# Minibinder variants against a bacterial Uma2 family endonuclease

This site on a bacterial Uma2 family endonuclease posed a mixed chemical problem. Its strands presented nonpolar side chains, with acidic and basic groups close by, so a binder had to cover a greasy surface without leaving buried charges unpaired.

Target sequence: MKKWFVAGDLLWYPVEGNNKQIKTPDAMVVFGRTKYHRSSYKQWLEDDIAPQVVFEIRSPCNKDSEMEEKFQFYQNYQVEEYYLYDPDKGHLKGWIRGGNHLLSIVPMDGWISPRLGIRFERSGKELMLYHPDGKRFTSHEEETTRANVAEQQAEVAEAEITLLKALLAKKDS

Starting design, a three-helix minibinder of 66 residues: MLSEEEFKRSHRRLVRQVLFYAVKAGDAEGGGETPEEILEELEEAMEEYDAKQNDPEYQELRRRLR

The two are predicted to dock like this:
């Protein structure tokens, strides 16, 4: 049984009884807990395990003060890796935990996530992710295309068999 | 700048991309699941994400939390 999961936009409650300290990371990765349906991540119900990796995608509506509050929250609640992508500027920032503080990762190009083993690189304004050995991850579109092509090939093969059977029947008649 | 709808689609696409890579990375450590299994897991996570985006009570809570 897999003992980690990913979630997008999941409410995270780090402290029981404190509903003033809540955030919703755009994406979070939790090692040590299995995947099941959660309406929220109430940390005291999760062996008190904090999400270790958090991604945030900056929107034009985010004020600098809001982003600072998020940084302080992730620092205060034991996040190990925090990645912030600004798609308008094509900027990626990252922080790695050193003790009680999240420390800036400089440079981000070539950085390998300790938890995920993915390598971060920029290509112009695009965020590119790689295996630690430098091989590019296949994209979701590539995986979907491969599955669709296999299904289409099976359909074509079935149609060819049907045609050949019809031709053989005509020849015998 | 982009319309609210165009921004939401762009944001969703980026979230999906990050989640896909995280699933693939974790799966590589966890034992080589098939492409179909990886896509299924991603789609489950995205269904949950989409349900939250379309839930007014959830979105009101998020707005209050900033």
């Amino acid at each position: 049984m897999k003992k980690w999961f990913v979630a997008g936009d999941l409410l995270w409650y780090p402290v029981e009884g404190n509903n003033k300290q809540i955030k919703t990371p755009d994406a979070m990765v939790v090692f040590g807990r299995t995947k099941y349906h959660r309406s929220s991540y109430k940390q005291w119900l999760e062996d008190d395990i904090a999400p270790q990796v958090v991604f945030e995608i900056r929107s034009p509506c985010n004020k600098d003060s809001e982003m600072e509050e998020k940084f302080q929250f992730y620092q205060n609640y034991q996040v190990e890796e925090y990645y912030l992508y600004d798609p308008d500027k094509g900027h990626l920032k990252g922080w790695i935990r050193g003790g009680n503080h999240l420390l800036s990762i400089v440079p981000m190009d070539g950085w390998i996530s300790p938890r995920l083993g993915i390598r971060f690189e920029r290509s112009g304004k695009e965020l590119m992710l790689y295996h630690p050995d430098g091989k590019r991850f296949t994209s979701h579109e590539e995986e979907t295309t491969r599955a669709n092509v296999a299904e289409q090939q099976a359909e074509v093969a079935e149609a060819e068999i049907t045609l050949l059977k019809a031709l053989l029947a005509k020849k015998d008649s | 700048m982009l319309s609210e709808e165009e921004f939401k689609r762009s944001h969703r696409r980026l979230v999906r991309q990050v989640l896909f890579y995280a699933v693939k990375a974790g799966d590589a450590e966890g034992g080589g699941e098939t492409p179909e299994e990886i896509l299924e897991e991603l789609e489950e996570a995205m269904e949950e994400y989409d349900a939250k985006q379309n839930d007014p009570e959830y979105q009101e809570l998020r707005r209050r939390l900033r």

Nothing was measured in the lab; all structures and effects on binding were computed.

## 1. H11M

H11M was predicted to bind more loosely than the starting design. In helix 1, the binder's His11 had hydrogen-bonded to target Asp26 and rested against target Ile57. Methionine cannot donate that bond, a plausible cause, although the mutant could not be placed reliably.

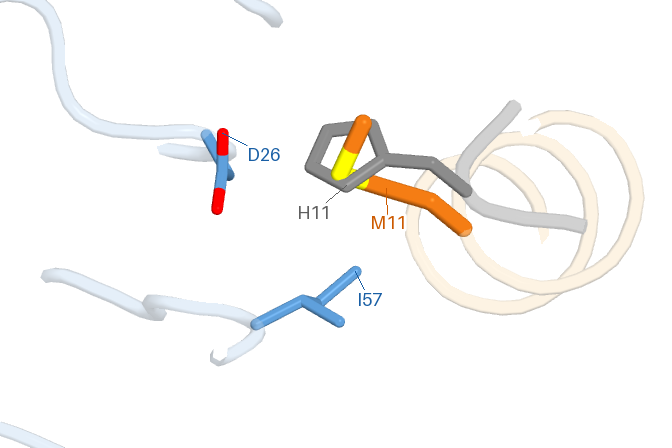
H11M, with the old side chain gray, the new one orange, and target Asp26 and Ile57 blue. Throughout, dashed lines are the polar contacts of just the one model drawn; the discussion ignores those that don't recur across predictions.

## 2. A22Y

The predicted affinity with A22Y trailed that of the starting design. Binder Ala22, in helix 1, had only grazed target Trp4, Val6 and Val29. No dependable binding geometry emerged for tyrosine, suggesting too little room for a ring.

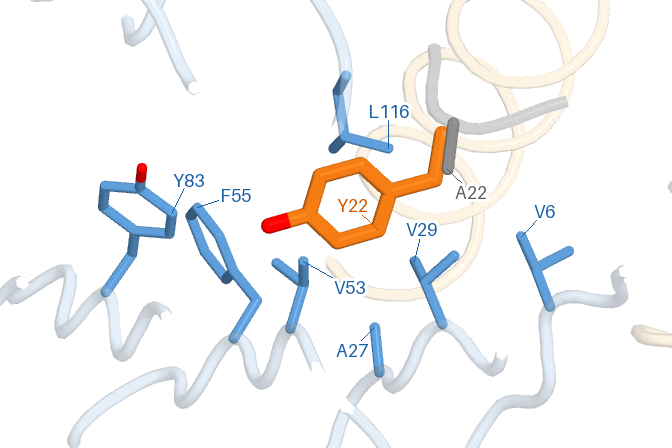
A22Y with target Val6, Val29, Phe55 and Leu116.

## 3. A25L

The expected effect of A25L was weaker binding. Binder Ala25, late in helix 1, already sat against target Leu116. A larger side chain may have crowded that contact, but the mutant's placement was uncertain.

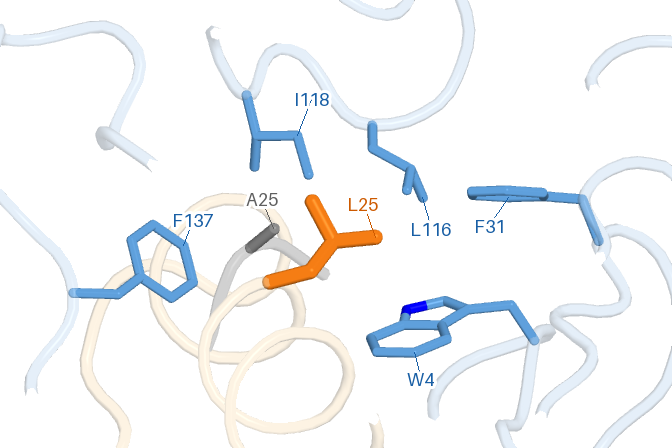
A25L near target Phe31, Leu116 and Ile118.

## 4. Y21W

The Y21W mutant's modelled affinity stayed level with the starting design. Like the tyrosine in helix 1, tryptophan lay against target Leu129 and Phe137, and it also reached Leu127. This nonpolar patch seemed to accept either ring, and tyrosine was retained.

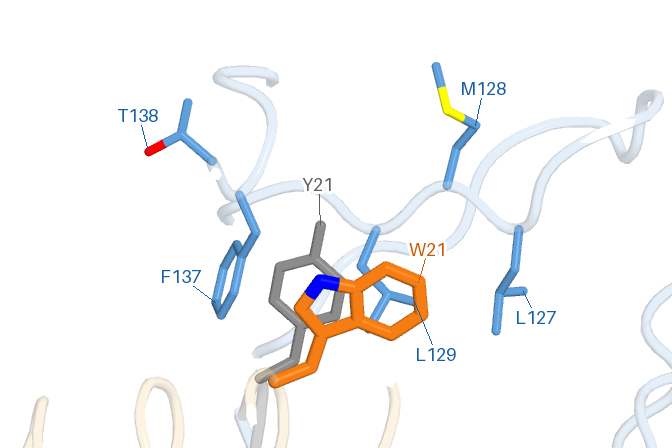
Y21W beside target Leu127, Leu129 and Phe137.

## 5. E43T

When E43T was put into the binder, predicted affinity held. Neither residue made a lasting target contact from this helix 2 position. Binder Leu14 and Leu39 lost contact with target Tyr85 and Glu143, respectively, at no evident cost. The mutation was not kept.

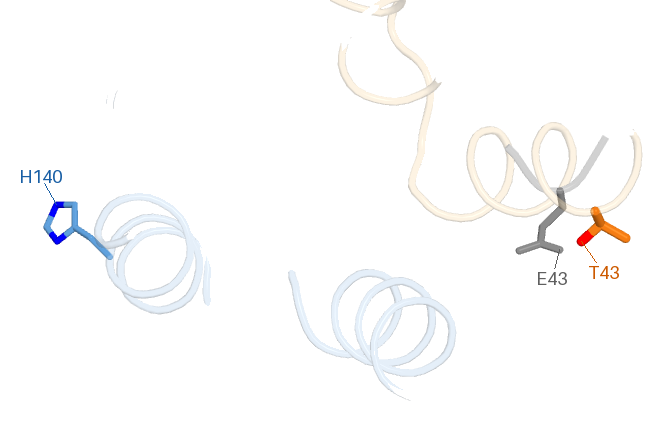
E43T with target His140.

## 6. Q53K

Q53K was predicted to bind far more loosely than the starting design. Binder Gln53, in helix 2, had hydrogen-bonded to target Asp9. Lysine might seem a natural partner for aspartate, yet no trustworthy complex resulted. Glutamine's length and bonding geometry may have mattered more than charge.

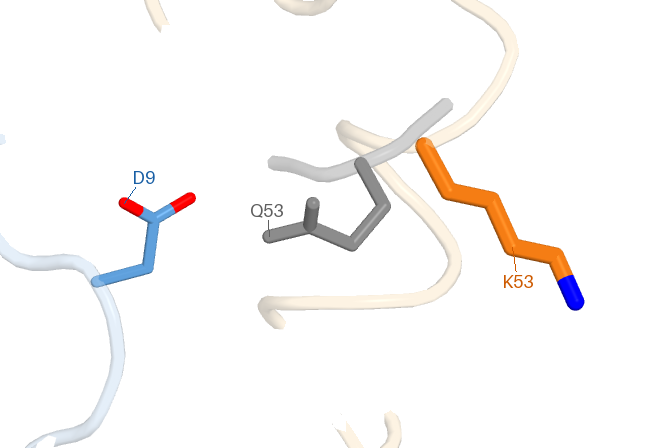
Q53K laid onto the earlier design's pose, with target Asp9.

## 7. F7Y and L42N

The computed affinity with F7Y and L42N roughly equalled that of the starting design. In helix 1, the new tyrosine kept target Pro60 and exchanged Ser59 for Asp88. In helix 2, asparagine gave up leucine's contact with target His140, while binder Lys52 gained a hydrogen bond to the backbone of target Asp9. The effects could not be separated, and neither mutation was kept.

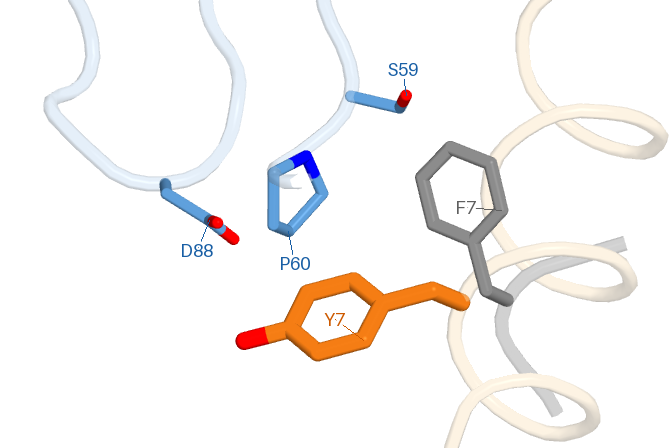
F7Y with target Ser59, Pro60 and Asp88.

## 8. Y21R

Y21R was expected to weaken binding. Binder Tyr21 had covered target Leu129 and Phe137, whereas the arginine mutant found no convincing placement. Since tryptophan was tolerated, this patch probably preferred an aromatic ring to a charge.

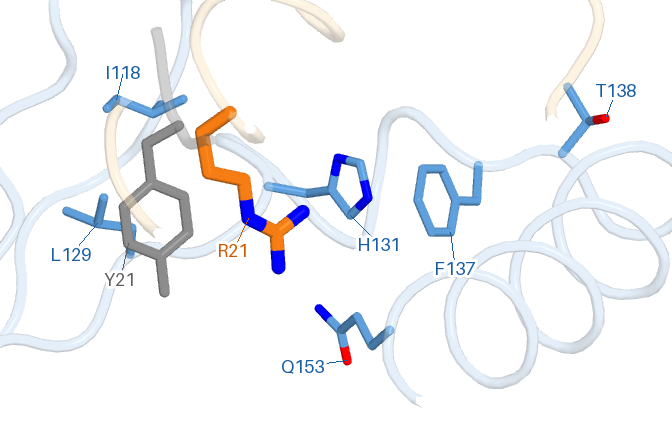
Y21R near target Ile118, Leu129 and Phe137.

## 9. H11K

The H11K mutant's predicted affinity rose above that of the starting design. Lysine stayed against target Asp26 and Ile57 and replaced the hydrogen bond to Asp26 with a salt bridge. Together with the methionine result, this suggested that the carboxylate needed a polar partner, preferably a cation. The binder also shifted, bringing its Phe7 onto target Ile57 and losing contacts with target His140 and Glu143. This mutant became the current lead.

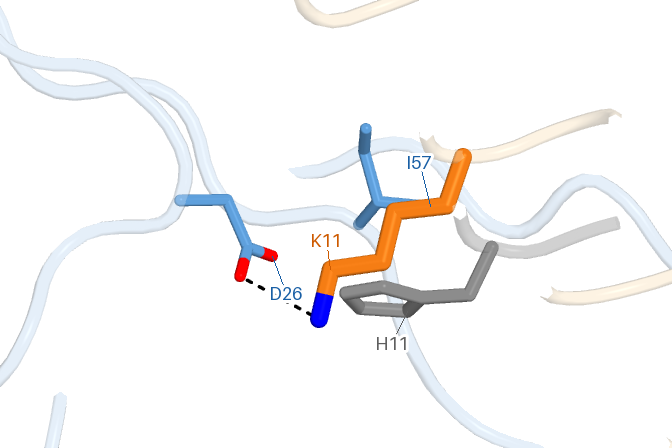
H11K with target Asp26 and Ile57.

## 10. R16H

With R16H in the current lead, modelled affinity fell. Binder Arg16, in helix 1, had only brushed target Glu143, and histidine found no steady partner. Binder Leu42 and Met46 met target His140, while binder Val23 left target Val6. Losing that packing, or a positive charge near an acidic surface, may have been responsible.

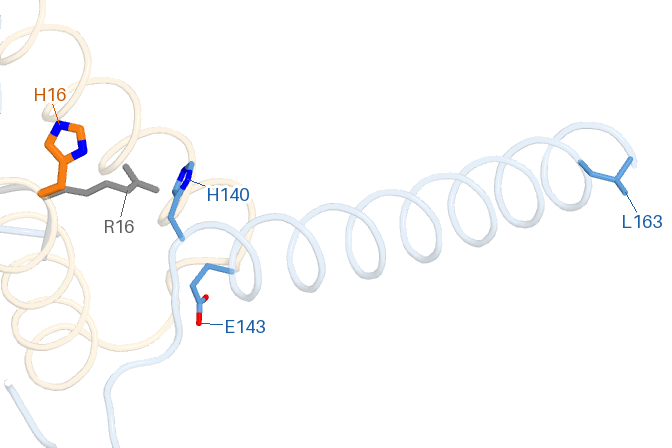
R16H with target His140 and Glu143.

## 11. V15Y

V15Y was predicted to bind more loosely than the current lead. Binder Val15, in helix 1, had lightly touched target Gly8, Asp26 and Ile57. Tyrosine pressed against target Val6, Ala7 and Gly8, and the binder moved. Despite new contacts elsewhere, its Leu14, Leu19 and Val23 lost target Tyr85, Ala7 and Val6, respectively. The ring apparently displaced useful packing.

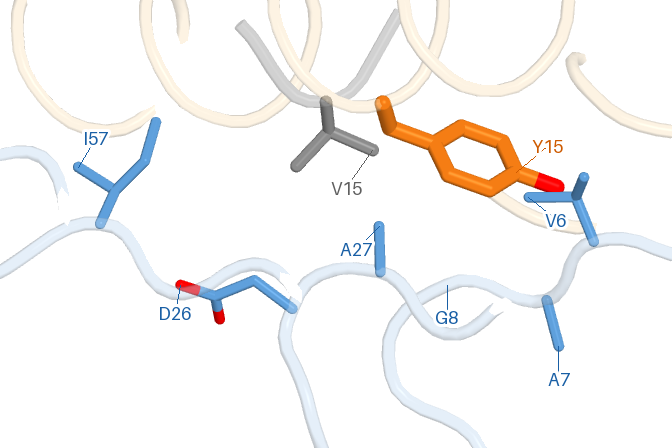
V15Y beside target Val6, Ala7 and Gly8.

## 12. S10K

The predicted affinity with S10K exceeded that of the current lead. Binder Ser10, in helix 1, had skimmed target Pro87, and lysine held no persistent contact. Elsewhere, binder Glu44 came against target Lys35. These contacts did not explain the gain, but S10K was carried forward with H11K.

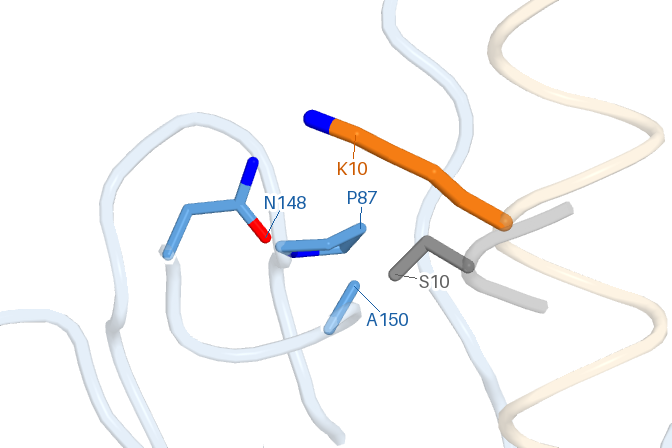
S10K with target Pro87, Asn148 and Ala150.

## 13. F20Y

F20Y was expected to make binding neither stronger nor weaker. In the current lead, helix 1 residue Phe20 lay against target Glu160, Ile161 and Leu164, while tyrosine had no stable partner. New contacts from binder Met1 to target Asp88 and binder Gln59 to target Asp9 may have compensated. Phenylalanine stayed.

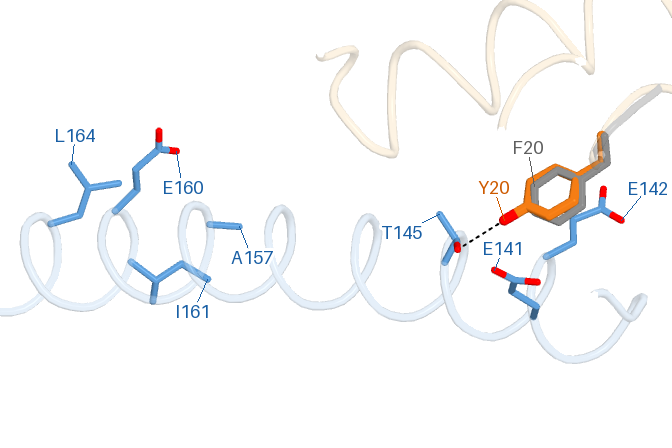
F20Y with target Glu160, Ile161 and Leu164.

## 14. E33L

The E33L mutant's computed affinity rose above that of the current lead. This binder loop position traded a salt bridge with target Lys2 for packing against target Trp4, and binder Arg62 gained a salt bridge to target Asp26. Covering an indole ring plausibly repaid more than an ion pair competing with water. E33L joined the lead.

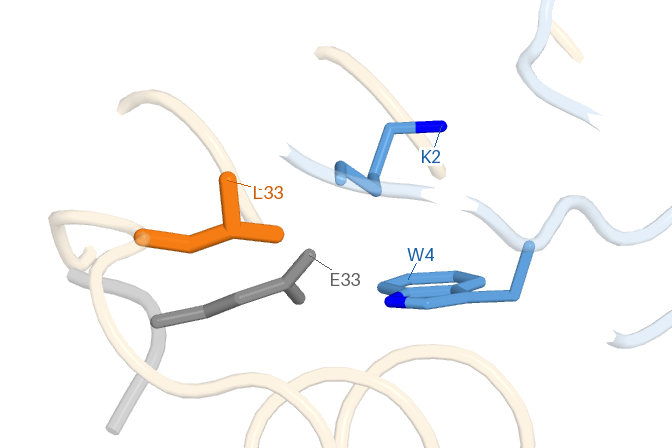
E33L with target Lys2 and Trp4.

## 15. L19Q and R62N

When L19Q and R62N went in together, predicted affinity fell sharply. In helix 1, glutamine kept leucine's contact with target Val6 but lost Ala7. In helix 3, asparagine still hydrogen-bonded to target Thr24 but lacked arginine's salt bridges to Asp9 and Asp26. The binder also shifted. Polarity on a greasy patch, lost charge pairing, or both could have caused the drop.

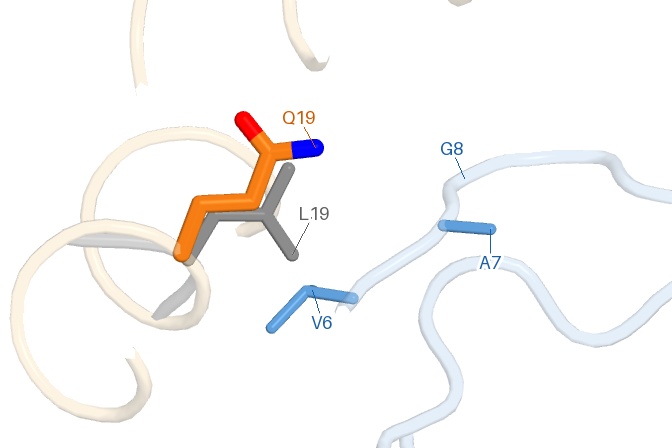
L19Q, with the old binder laid onto the new pose, beside target Val6, Ala7 and Gly8.

## 16. A22G and D27N

The mutant with A22G and D27N was predicted to bind more tightly than the current lead. Both helix 1 positions touched the target only lightly before and after, position 22 around target Val6 and Val29, and position 27 at target Trp4. However, binder Val15, Val18 and Glu29 gained packing on target Asp26, Ala27 and Phe31, respectively. The helix may have settled closer, though neither mutation could be credited alone. Both were kept.

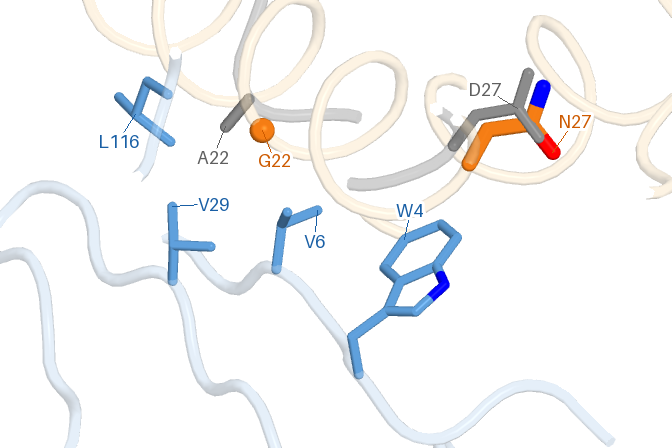
A22G and D27N with target Trp4, Val6, Val29 and Leu116.

## 17. A45W

The modelled affinity with A45W trailed that of the current lead. In helix 2, alanine had scarcely reached target Val6 and Lys35, while tryptophan engaged both, along with Phe5. Target Lys35 swapped its salt bridge from binder Glu48 to Glu41 and Glu44, and binder Lys52 left target Leu10. The rearrangement may have cost more than the ring gained.

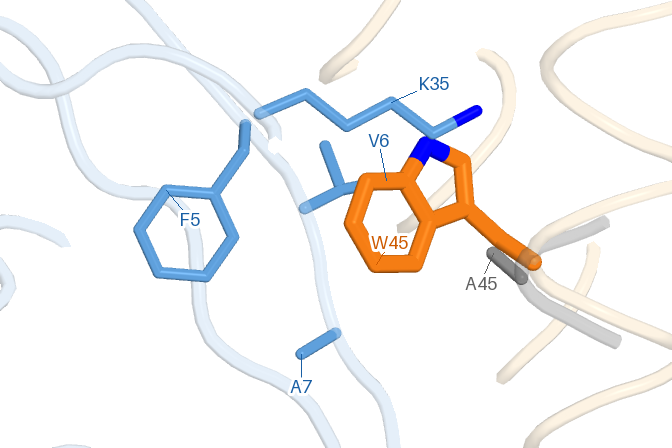
A45W beside target Phe5, Val6 and Lys35.

## 18. K52Y

K52Y was expected to leave binding about unchanged. Tyrosine preserved this helix 2 position's packing against target Asp9 and Leu10 but dropped the hydrogen bond to the backbone of target Gly8. That bond seemed dispensable here, and lysine was retained.

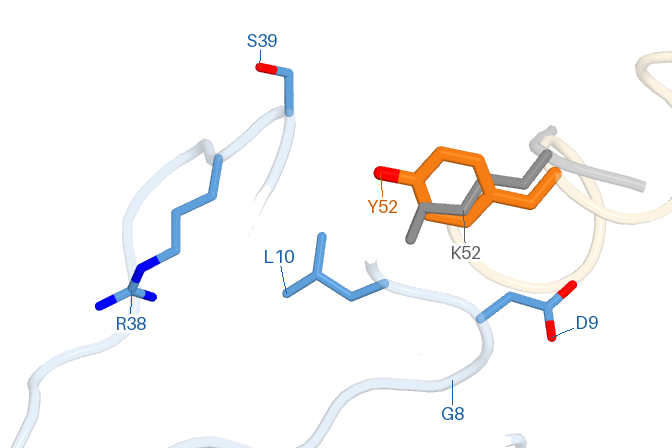
K52Y with target Gly8, Asp9 and Leu10.

## The highest-ranked design

The best design, from mutant 16, carried S10K, H11K, A22G, D27N and E33L. Its predicted binding ranked far above that of the start, with a confidently modelled interface.

Final sequence: MLSEEEFKRKKRRLVRQVLFYGVKAGNAEGGGLTPEEILEELEEAMEEYDAKQNDPEYQELRRRLR

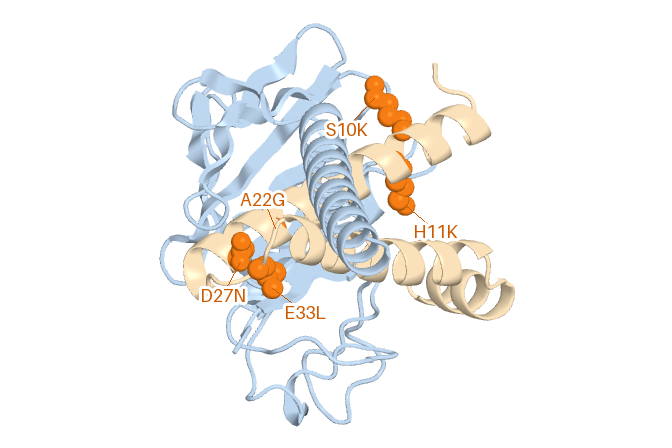
The final complex, with the target pale blue, the binder pale orange and side chains that differ from the start as orange spheres.

## What this target wanted from a binder

The predictions favored a closely fitted helix 1. In the final model, binder Phe7, Leu14, Val18, Leu19 and Val23 covered a nonpolar surface that included target Val6, Phe55 and Ile57. An aromatic ring suited binder position 21, and leucine at 33 suited target Trp4. Binder positions 15, 22, 25 and 45 did better with small side chains, even where bulk added contacts.

Around the target's acidic residues, the predictions favored binder Lys11 against target Asp26 and binder Gln53 against target Asp9. Binder Arg62 bridged both aspartates, although it was only changed together with Leu19. Lysine was also preferred at binder position 10, where a salt bridge to target Glu126 appeared in the final model. The changes to avoid were extra bulk at the small positions, methionine at 11, histidine at 16, arginine at 21 and, above all, lysine at 53 or the combination of L19Q and R62N.